# An antibody Fv against an Imm45 family immunity protein

The surface covered by this Fv, on an Imm45 family immunity protein from Gammaproteobacteria, consisted mostly of loops, along with some strand and a short stretch of helix. It mixed aromatic rings, prolines and leucines with acidic and basic side chains. Nothing here was measured: all structures and outcomes are computed predictions.

Target sequence: MKKLIDHPEGFASHGTILRFPAEWPYEDIVDMMLISIPDGDSEFGLVVTTGHKAGLILVKLPGECESPFGRGVRHEWLISNWDKWIYPECNASDVHFMENYPPASSERGRTT

Starting design: VH: QVQLVQSGAEVKKPGSSVKVSCKASGYINIRQVISWVRQAPGQGLEYLGYIIFRNGDTNYNEKFKGRVTITADKSTSTAYMELSSLRSEDTAVYYCARSLYYFGDITGMKVWGQGTMVTVSS VL: DVVMTQSPLSLPVTLGQPASISCRSSQSLVHSDGDTLLNWFQQRPGQSPRRLIYKNSKRSSGVPDRFSGSGSGTDFTLKISRVEAEDVGVYYCMQNLQLPLTFGQGTKLEIK

This is the structural model for those sequences.
């Protein structure tokens, strides 16, 4: 996984995983996935994907988070707005990301 | 990191009301909860209630229900606690503290204001 | 209401020696997720409370590792492995499982 603050000019599309240290009611490390939301001020939200809160939608992100030209959510916006919109109990500098969870292995070749 | 700055000390007569403010500064989270706790001189900590900034929902300790009103002004990031029908026993330092609300769960009070001394004397 | 009972209420300690503070709850503090929702606070003279421990045993950021929390269900302990002069103050346990939030009476730690 890459550190978010090392890629400030990047963009996050749906399926992007944000992984960061957390406190209760999350586990010590929590993942949230950027999801596409059909209604709202922006096309994007965050859902918890790990632990006891998995499956719950944390937030619908505001329209200002979006890149021009439909490239997704701006990394700069995530970094600058981390505390207000996402999770104030960790620094944005401790956040890691990947474009999606890795695809499942190609298990079909192993079962033949 | 959020900081909580409270209004200044107050001296009040029995039977009057007091309203203490708590302004949140810095990076304010949309899930912010402000709780109110008091401490009489030489005594322990006592929970009064809270407010959830996002929707204005409150909870009051039943001991104070009917005398405590907690409100918030989202535009100024300020919570207020008003205690009515003051008695000498209400002389205390009043603290605000920040928690966060996640899916029905409220976190412990991680960030505290500096406290506001309220003195009730006849 | 959940009653929190601390002992001792006054704790004189020699510098460099260990200290132990007990807290008992009138009912279990175990959340439906399996976590134990007990917090410890330190209040130095003339200061606001500071959270030391959450979730029974997790140190808050910036809290020295000489502080540790332990316990189960209804019986909890805060330990200071070697007391320093800066540790003087009053220590409170608090539960955040049920409303109203409730505190122990406090334990005043003093240097002999």
């Amino acid at each position: 996984m890459k550190k978010l603050i090392d890629h400030p000019e990047g963009f996050a599309s749906h399926g992007t995983i944000l992984r960061f240290p957390a406190e209760w009611p999350y586990e010590d490390i929590v993942d949230m996935m950027l999801i596409s939301i059909p209604d709202g001020d922006s096309e994007f939200g965050l859902v918890v994907t790990t632990g006891h809160k998995a499956g719950l939608i944390l937030v619908k992100l505001p329209g200002e988070c979006e890149s021009p030209f439909g490239r997704g959510v701006r990394h700069e916006w995530l970094i600058s707005n981390w505390d207000k919109w996402i999770y104030p109990e960790c620094n944005a500098s401790d956040v890691h990301f990947m474009e999606n969870y890795p695809p499942a292995s190609s298990e079909r070749g192993r079962t033949t | 990191q959020v900081q909580l700055v409270q209004s200044g000390a107050e001296v009040k007569k029995p039977g009057s009301s007091v309203k203490v403010s708590c302004k949140a500064s810095g990076y304010i989270n949309i899930r912010q909860v402000i709780s109110w706790v008091r401490q009489a001189p030489g005594q322990g900590l006592e929970y009064l209630g809270y407010i959830i900034f996002r929707n204005g929902d409150t909870n009051y300790n039943e001991k104070f229900k009917g005398r405590v009103t907690i409100t918030a002004d989202k535009s100024t990031s300020t919570a207020y606690m008003e205690l009515s029908s003051l008695r000498s026993e209400d002389t205390a330092v009043y603290y605000c503290a920040r928690s966060l609300y996640y899916f029905g769960d409220i976190t412990g009070m991680k960030v505290w204001g500096q406290g506001t001394m309220v003195t009730v004397s006849s | 209401d959940v009653v929190m009972t601390q002992s001792p209420l006054s704790l004189p300690v020699t510098l460099g020696q260990p200290a132990s503070i007990s807290c008992r709850s009138s009912q279990s503090l175990v959340h439906s997720d399996g976590d134990t929702l007990l917090n410890w606070f330190q209040q130095r003279p003339g200061q606001s409370p500071r959270r030391l421990i959450y979730k029974n045993s997790k140190r808050s950021s910036g809290v020295p590792d000489r502080f540790s929390g332990s316990g189960s269900g209804t019986d909890f302990t805060l330990k200071i492995s070697r007391v320093e002069a800066e540790d003087v103050g009053v220590y409170y346990c608090m539960q955040n499982l049920q409303l109203p939030l409730t505190f122990g009476q406090g334990t005043k730690l003093e240097i002999k």

HC and LC mark the binder's heavy and light chains, each numbered sequentially rather than by an antibody scheme. At the start, the first HC loop met target L58 and the helix around target K84. The third HC loop lay across the target loops bearing W24, K53 and E89, while the LC gathered around target E23 and W24. Each variant was built from and compared with the current lead, initially the starting design.

## 1. HC position 29

Changing N to S at HC position 29 left predicted affinity about the same. The asparagine had hydrogen bonded to the backbone of target D83 and K84 and rested against P88. The shorter serine kept only the P88 contact, while HC I30 gained packing with target K84 and HC F103 with target Y26. Either the hydrogen bonds were worth little or the new packing offset them. The change was not kept.

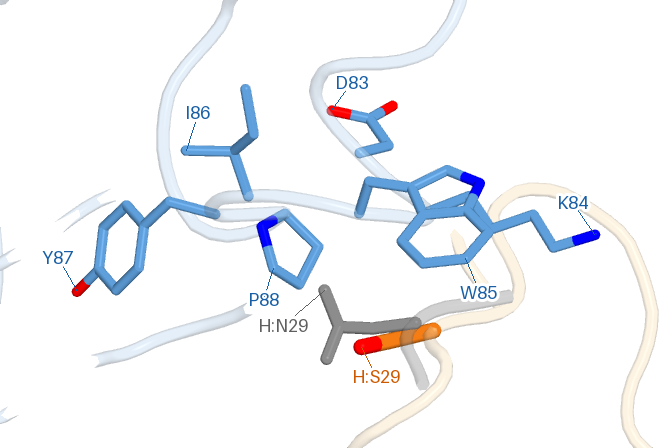
N to S at HC position 29, with the old side chain gray, the new one orange and target residues D83 to P88 blue. In every panel, a dashed line is a polar contact in that particular model; the text counts only contacts that most of the models share.

## 2. HC positions 100 and 106

With L to H at HC position 100 and I to F at HC position 106, predicted affinity fell, and both were dropped. Histidine still lay against target P88 but replaced leucine's packing against E89 with a hydrogen bond. HC position 106 only grazed target W24 with either side chain. Among other shifts, HC T107 lost contact with W24. The cost could not be assigned to either change alone.

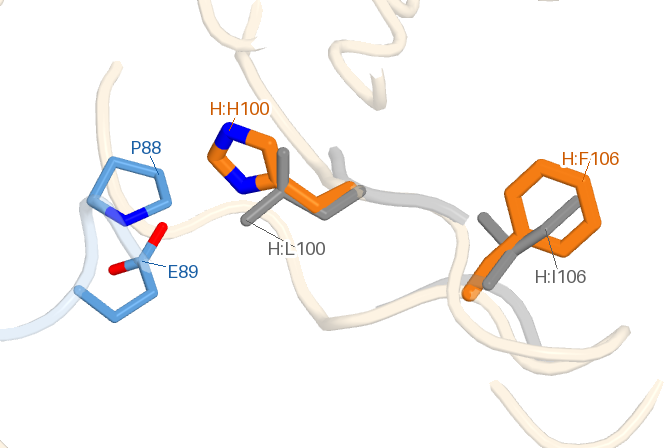
L to H at HC position 100 and I to F at HC position 106, with target P88 and E89.

## 3. HC position 108

G to S at HC position 108 raised predicted affinity, and this variant became the current lead. Neither residue made lasting contact with the target, although HC F103, in the same loop, now reached target Y26. Serine allows fewer backbone shapes than glycine, so it may have steadied the third HC loop.

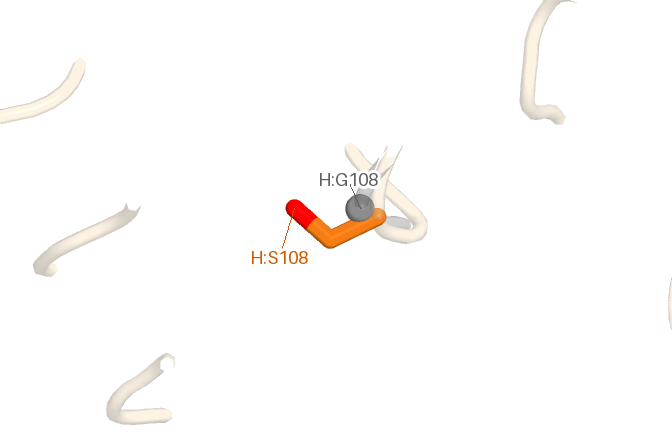
G to S at HC position 108, with no target residue near enough to draw.

## 4. HC position 105

After D to L at HC position 105, predicted affinity fell sharply, so aspartate stayed. It had formed a salt bridge with target K53 while lying against W24 and P25. Leucine retained only W24, and LC H31 lost its own contact with that ring. The two side chains branch similarly, which points to the missing charge as a likely cause.

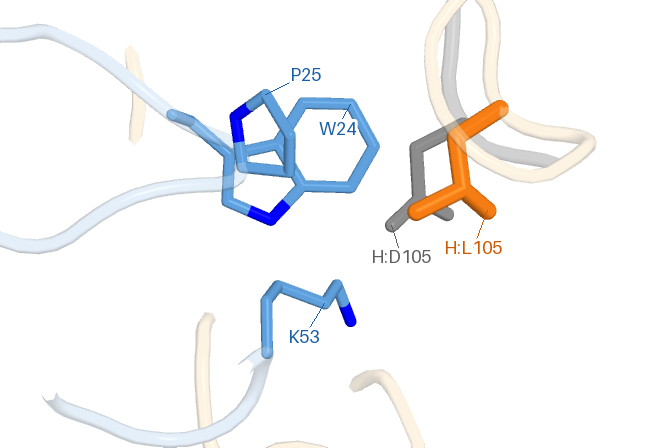
D to L at HC position 105, beside target W24, P25 and K53.

## 5. HC position 29 and LC position 101

This variant paired N to S at HC position 29 with L to T at LC position 101. Predicted affinity rose, and both entered the current lead. Serine again gave up the hydrogen bonds to target D83 and K84 and stayed against P88. LC position 101, in the third LC loop, had no stable target contact before or after, so the contacts did not explain the gain. Serine alone had been neutral, but on a different lead, which left the credit unsettled.

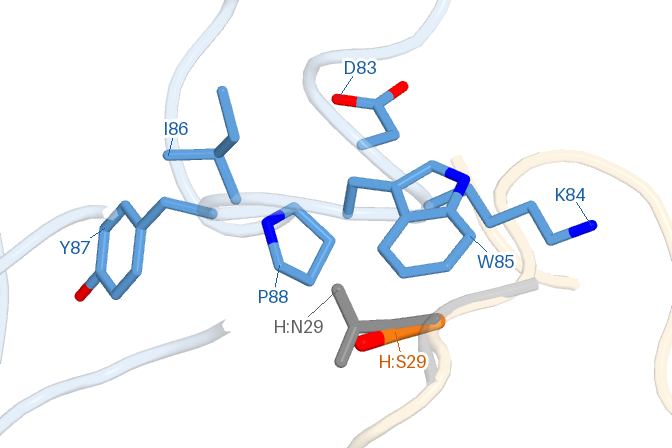
N to S at HC position 29, beside target residues D83 to P88.

## 6. HC position 102 and LC position 96

Y to G at HC position 102, together with N to R at LC position 96, brought a steep fall in predicted affinity. The tyrosine had nestled among target P25, Y26, L58 and Y87, whereas the asparagine had merely brushed W24. The new complex could not be modelled reliably. Removing a well-packed ring was a plausible cause, but the bulky, charged arginine could also have contributed. Neither change was kept.

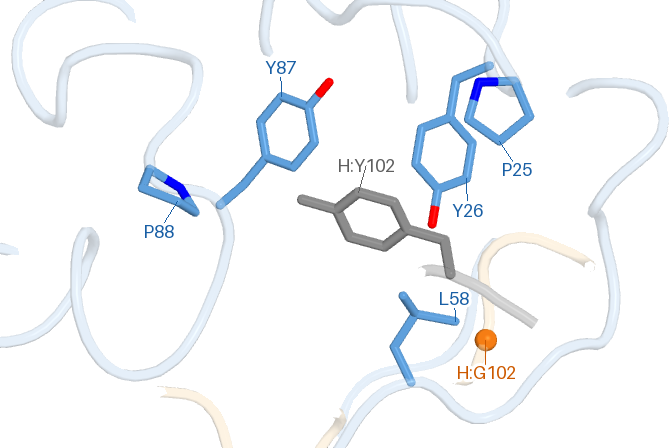
Y to G at HC position 102, with target P25, Y26, L58, Y87 and P88.

## 7. HC positions 31 and 105

When R to N at HC position 31 accompanied D to Y at HC position 105, predicted affinity fell, and the current lead stood. Arginine had packed against target L58 and hydrogen bonded to its backbone, while asparagine hardly reached it. Tyrosine touched target W24, P25 and K53 but could not form a salt bridge. That lysine paired with LC D33 instead and lost contact with HC F103. The new contacts may explain why the fall was milder than with leucine, though the two changes were not separated.

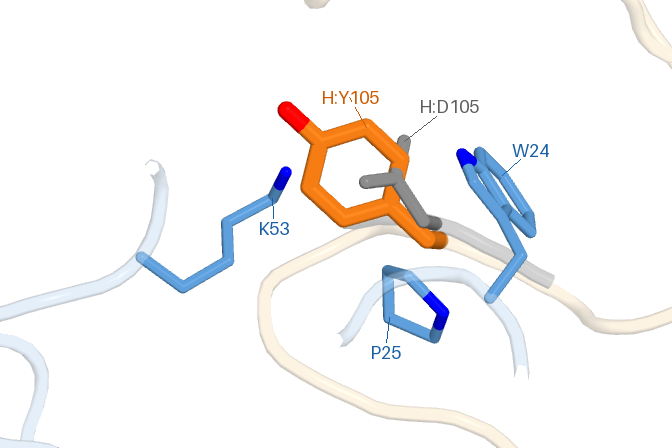
D to Y at HC position 105, beside target W24, P25 and K53.

## 8. LC positions 37 and 54

The changes were L to K at LC position 37 and Y to R at LC position 54. Predicted affinity fell heavily, and both were discarded. The leucine had lain against target W24 and the framework tyrosine against target E23. No dependable arrangement was predicted for the variant, leaving its contacts unknown. Positive charges might seem suited to the area around E23, but they probably could not replace the original packing.

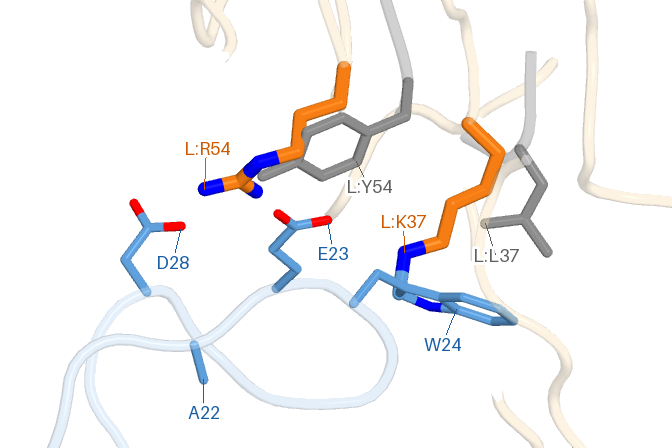
L to K at LC position 37 and Y to R at LC position 54, with target A22, E23, W24 and D28.

## 9. HC position 105

D to R at HC position 105 made predicted affinity fall far below that of the current lead, which was retained. Arginine still touched target W24 but lost P25 and put a positive charge near K53, which also parted from HC F103. Repulsion had presumably replaced attraction. All three replacements at this position were consistent with a preference for an acidic side chain.

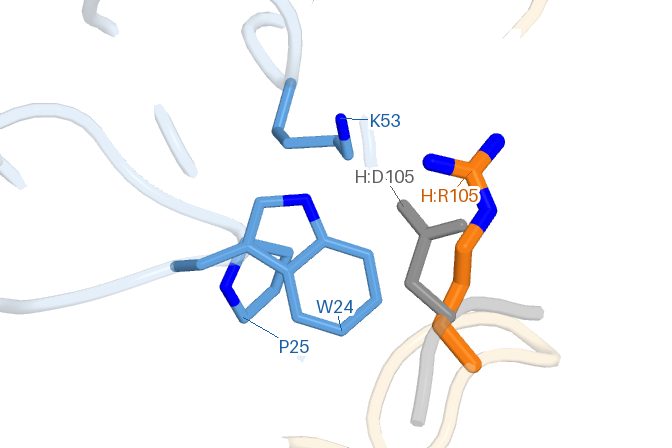
D to R at HC position 105, beside target W24, P25 and K53.

## 10. LC position 55

With K to V at LC position 55, predicted affinity held about level, and the change was not adopted. From the second LC loop, both residues leaned on target W24. This suggested that lysine's hydrocarbon stem mattered more here than its charge.

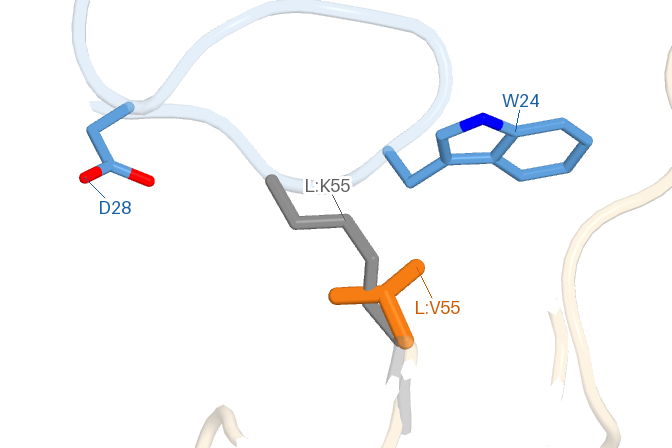
K to V at LC position 55, near target W24 and D28.

## 11. HC position 110

Changing K to Y at HC position 110 caused a large fall in predicted affinity, so lysine remained. It had formed salt bridges with both target E23 and E89. Tyrosine packed against E89 and hydrogen bonded to it but left E23, and the salt bridge from HC R98 to E89 vanished too. A neutral hydrogen bond donor was apparently a poor substitute for a positive charge between acids.

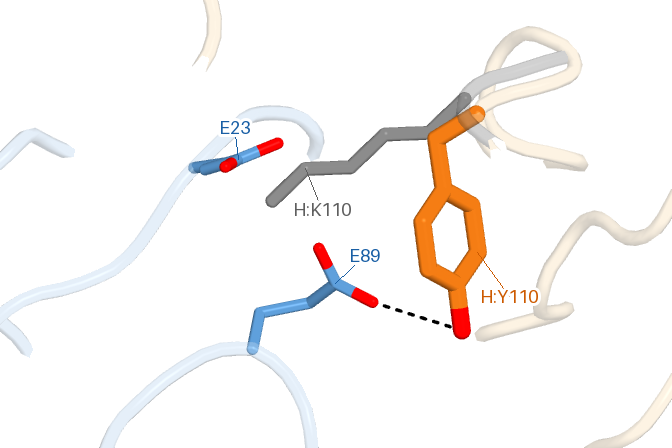
K to Y at HC position 110, with target E23 and E89.

## 12. LC position 37

L to I at LC position 37 made little difference to predicted affinity, and the current lead kept leucine. Isoleucine, equally large and nonpolar, preserved this first-loop contact with target W24. HC T107 slipped away from the same ring at no evident cost.

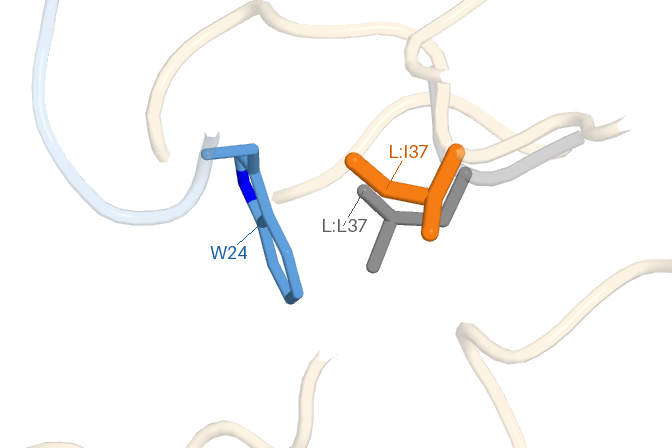
L to I at LC position 37, beside target W24.

## 13. HC position 107

Following T to P at HC position 107, predicted affinity fell, and the change was set aside. Proline lacked threonine's contact with target W24, and neighbouring contacts shifted. HC Y102 traded target Y26 for W24, HC F103 took over target P25 from HC D105, and HC R98 lost its salt bridge to target E89. Since variant 12 had tolerated losing the threonine contact, proline's constraint on the backbone was the likelier cause.

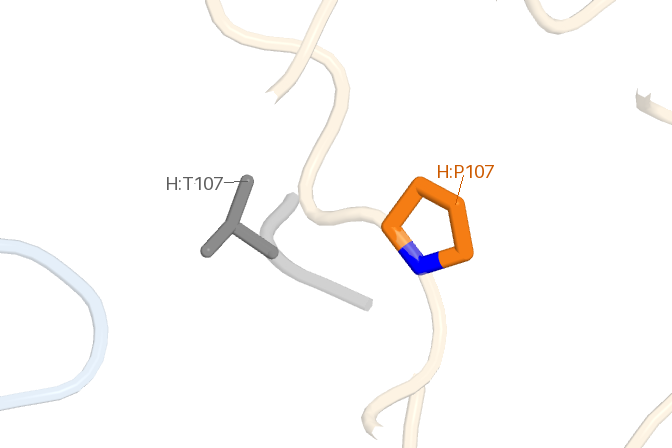
T to P at HC position 107, with the old binder laid onto the new pose and no target residue near enough to draw.

## 14. LC position 37

For L to Q at LC position 37, predicted affinity fell, and leucine again stayed. Glutamine still touched target W24, so the contacts alone did not account for the result. Given that isoleucine had been tolerated, the ring seemed to prefer a nonpolar neighbour here, perhaps because burying an amide costs it hydrogen bonds with water.

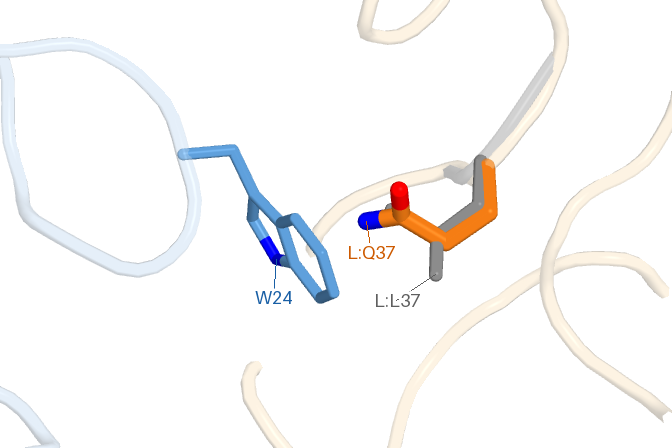
L to Q at LC position 37, beside target W24.

## 15. HC position 101

With Y to V at HC position 101, predicted affinity rose, and the change joined the current lead. Neither residue engaged the target consistently, and the only shift was HC T107 leaving target W24, which did not explain the rise. Valine may have helped position its neighbours, HC L100 and Y102.

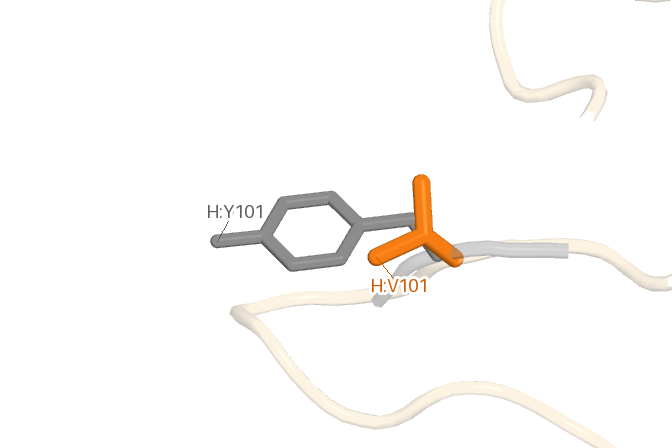
Y to V at HC position 101, with no target residue near enough to draw.

## The highest-ranked design

Variant 15 ranked best, with predicted affinity far above the start. It carried N to S at HC position 29, Y to V at HC position 101, G to S at HC position 108 and L to T at LC position 101.

Final design: VH: QVQLVQSGAEVKKPGSSVKVSCKASGYISIRQVISWVRQAPGQGLEYLGYIIFRNGDTNYNEKFKGRVTITADKSTSTAYMELSSLRSEDTAVYYCARSLVYFGDITSMKVWGQGTMVTVSS VL: DVVMTQSPLSLPVTLGQPASISCRSSQSLVHSDGDTLLNWFQQRPGQSPRRLIYKNSKRSSGVPDRFSGSGSGTDFTLKISRVEAEDVGVYYCMQNLQLPTTFGQGTKLEIK

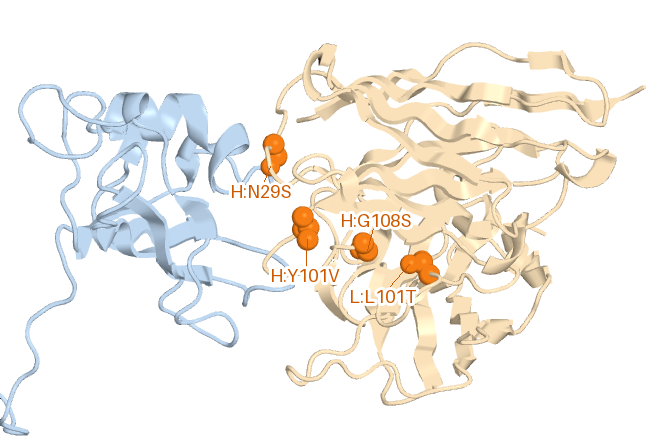
The whole final complex, with the target pale blue, the binder pale orange and side chains that differ from the start as orange spheres.

## What the predictions favored

The clearest preference was for matched charges in the third HC loop: aspartate at HC position 105 facing target K53, and lysine at HC position 110 between target E23 and E89. The best design also kept aromatic HC Y102 and F103 against target Y26 and L58, although neither was changed on its own. Beside target W24, the predictions favored leucine or isoleucine at LC position 37 and accepted lysine or valine at LC position 55.

Every gain involved a position without stable target contact, suggesting that residues supporting the loops were worth varying. The predictions argued against removing or reversing the matched charges, placing proline at HC position 107, or putting a polar side chain at LC position 37.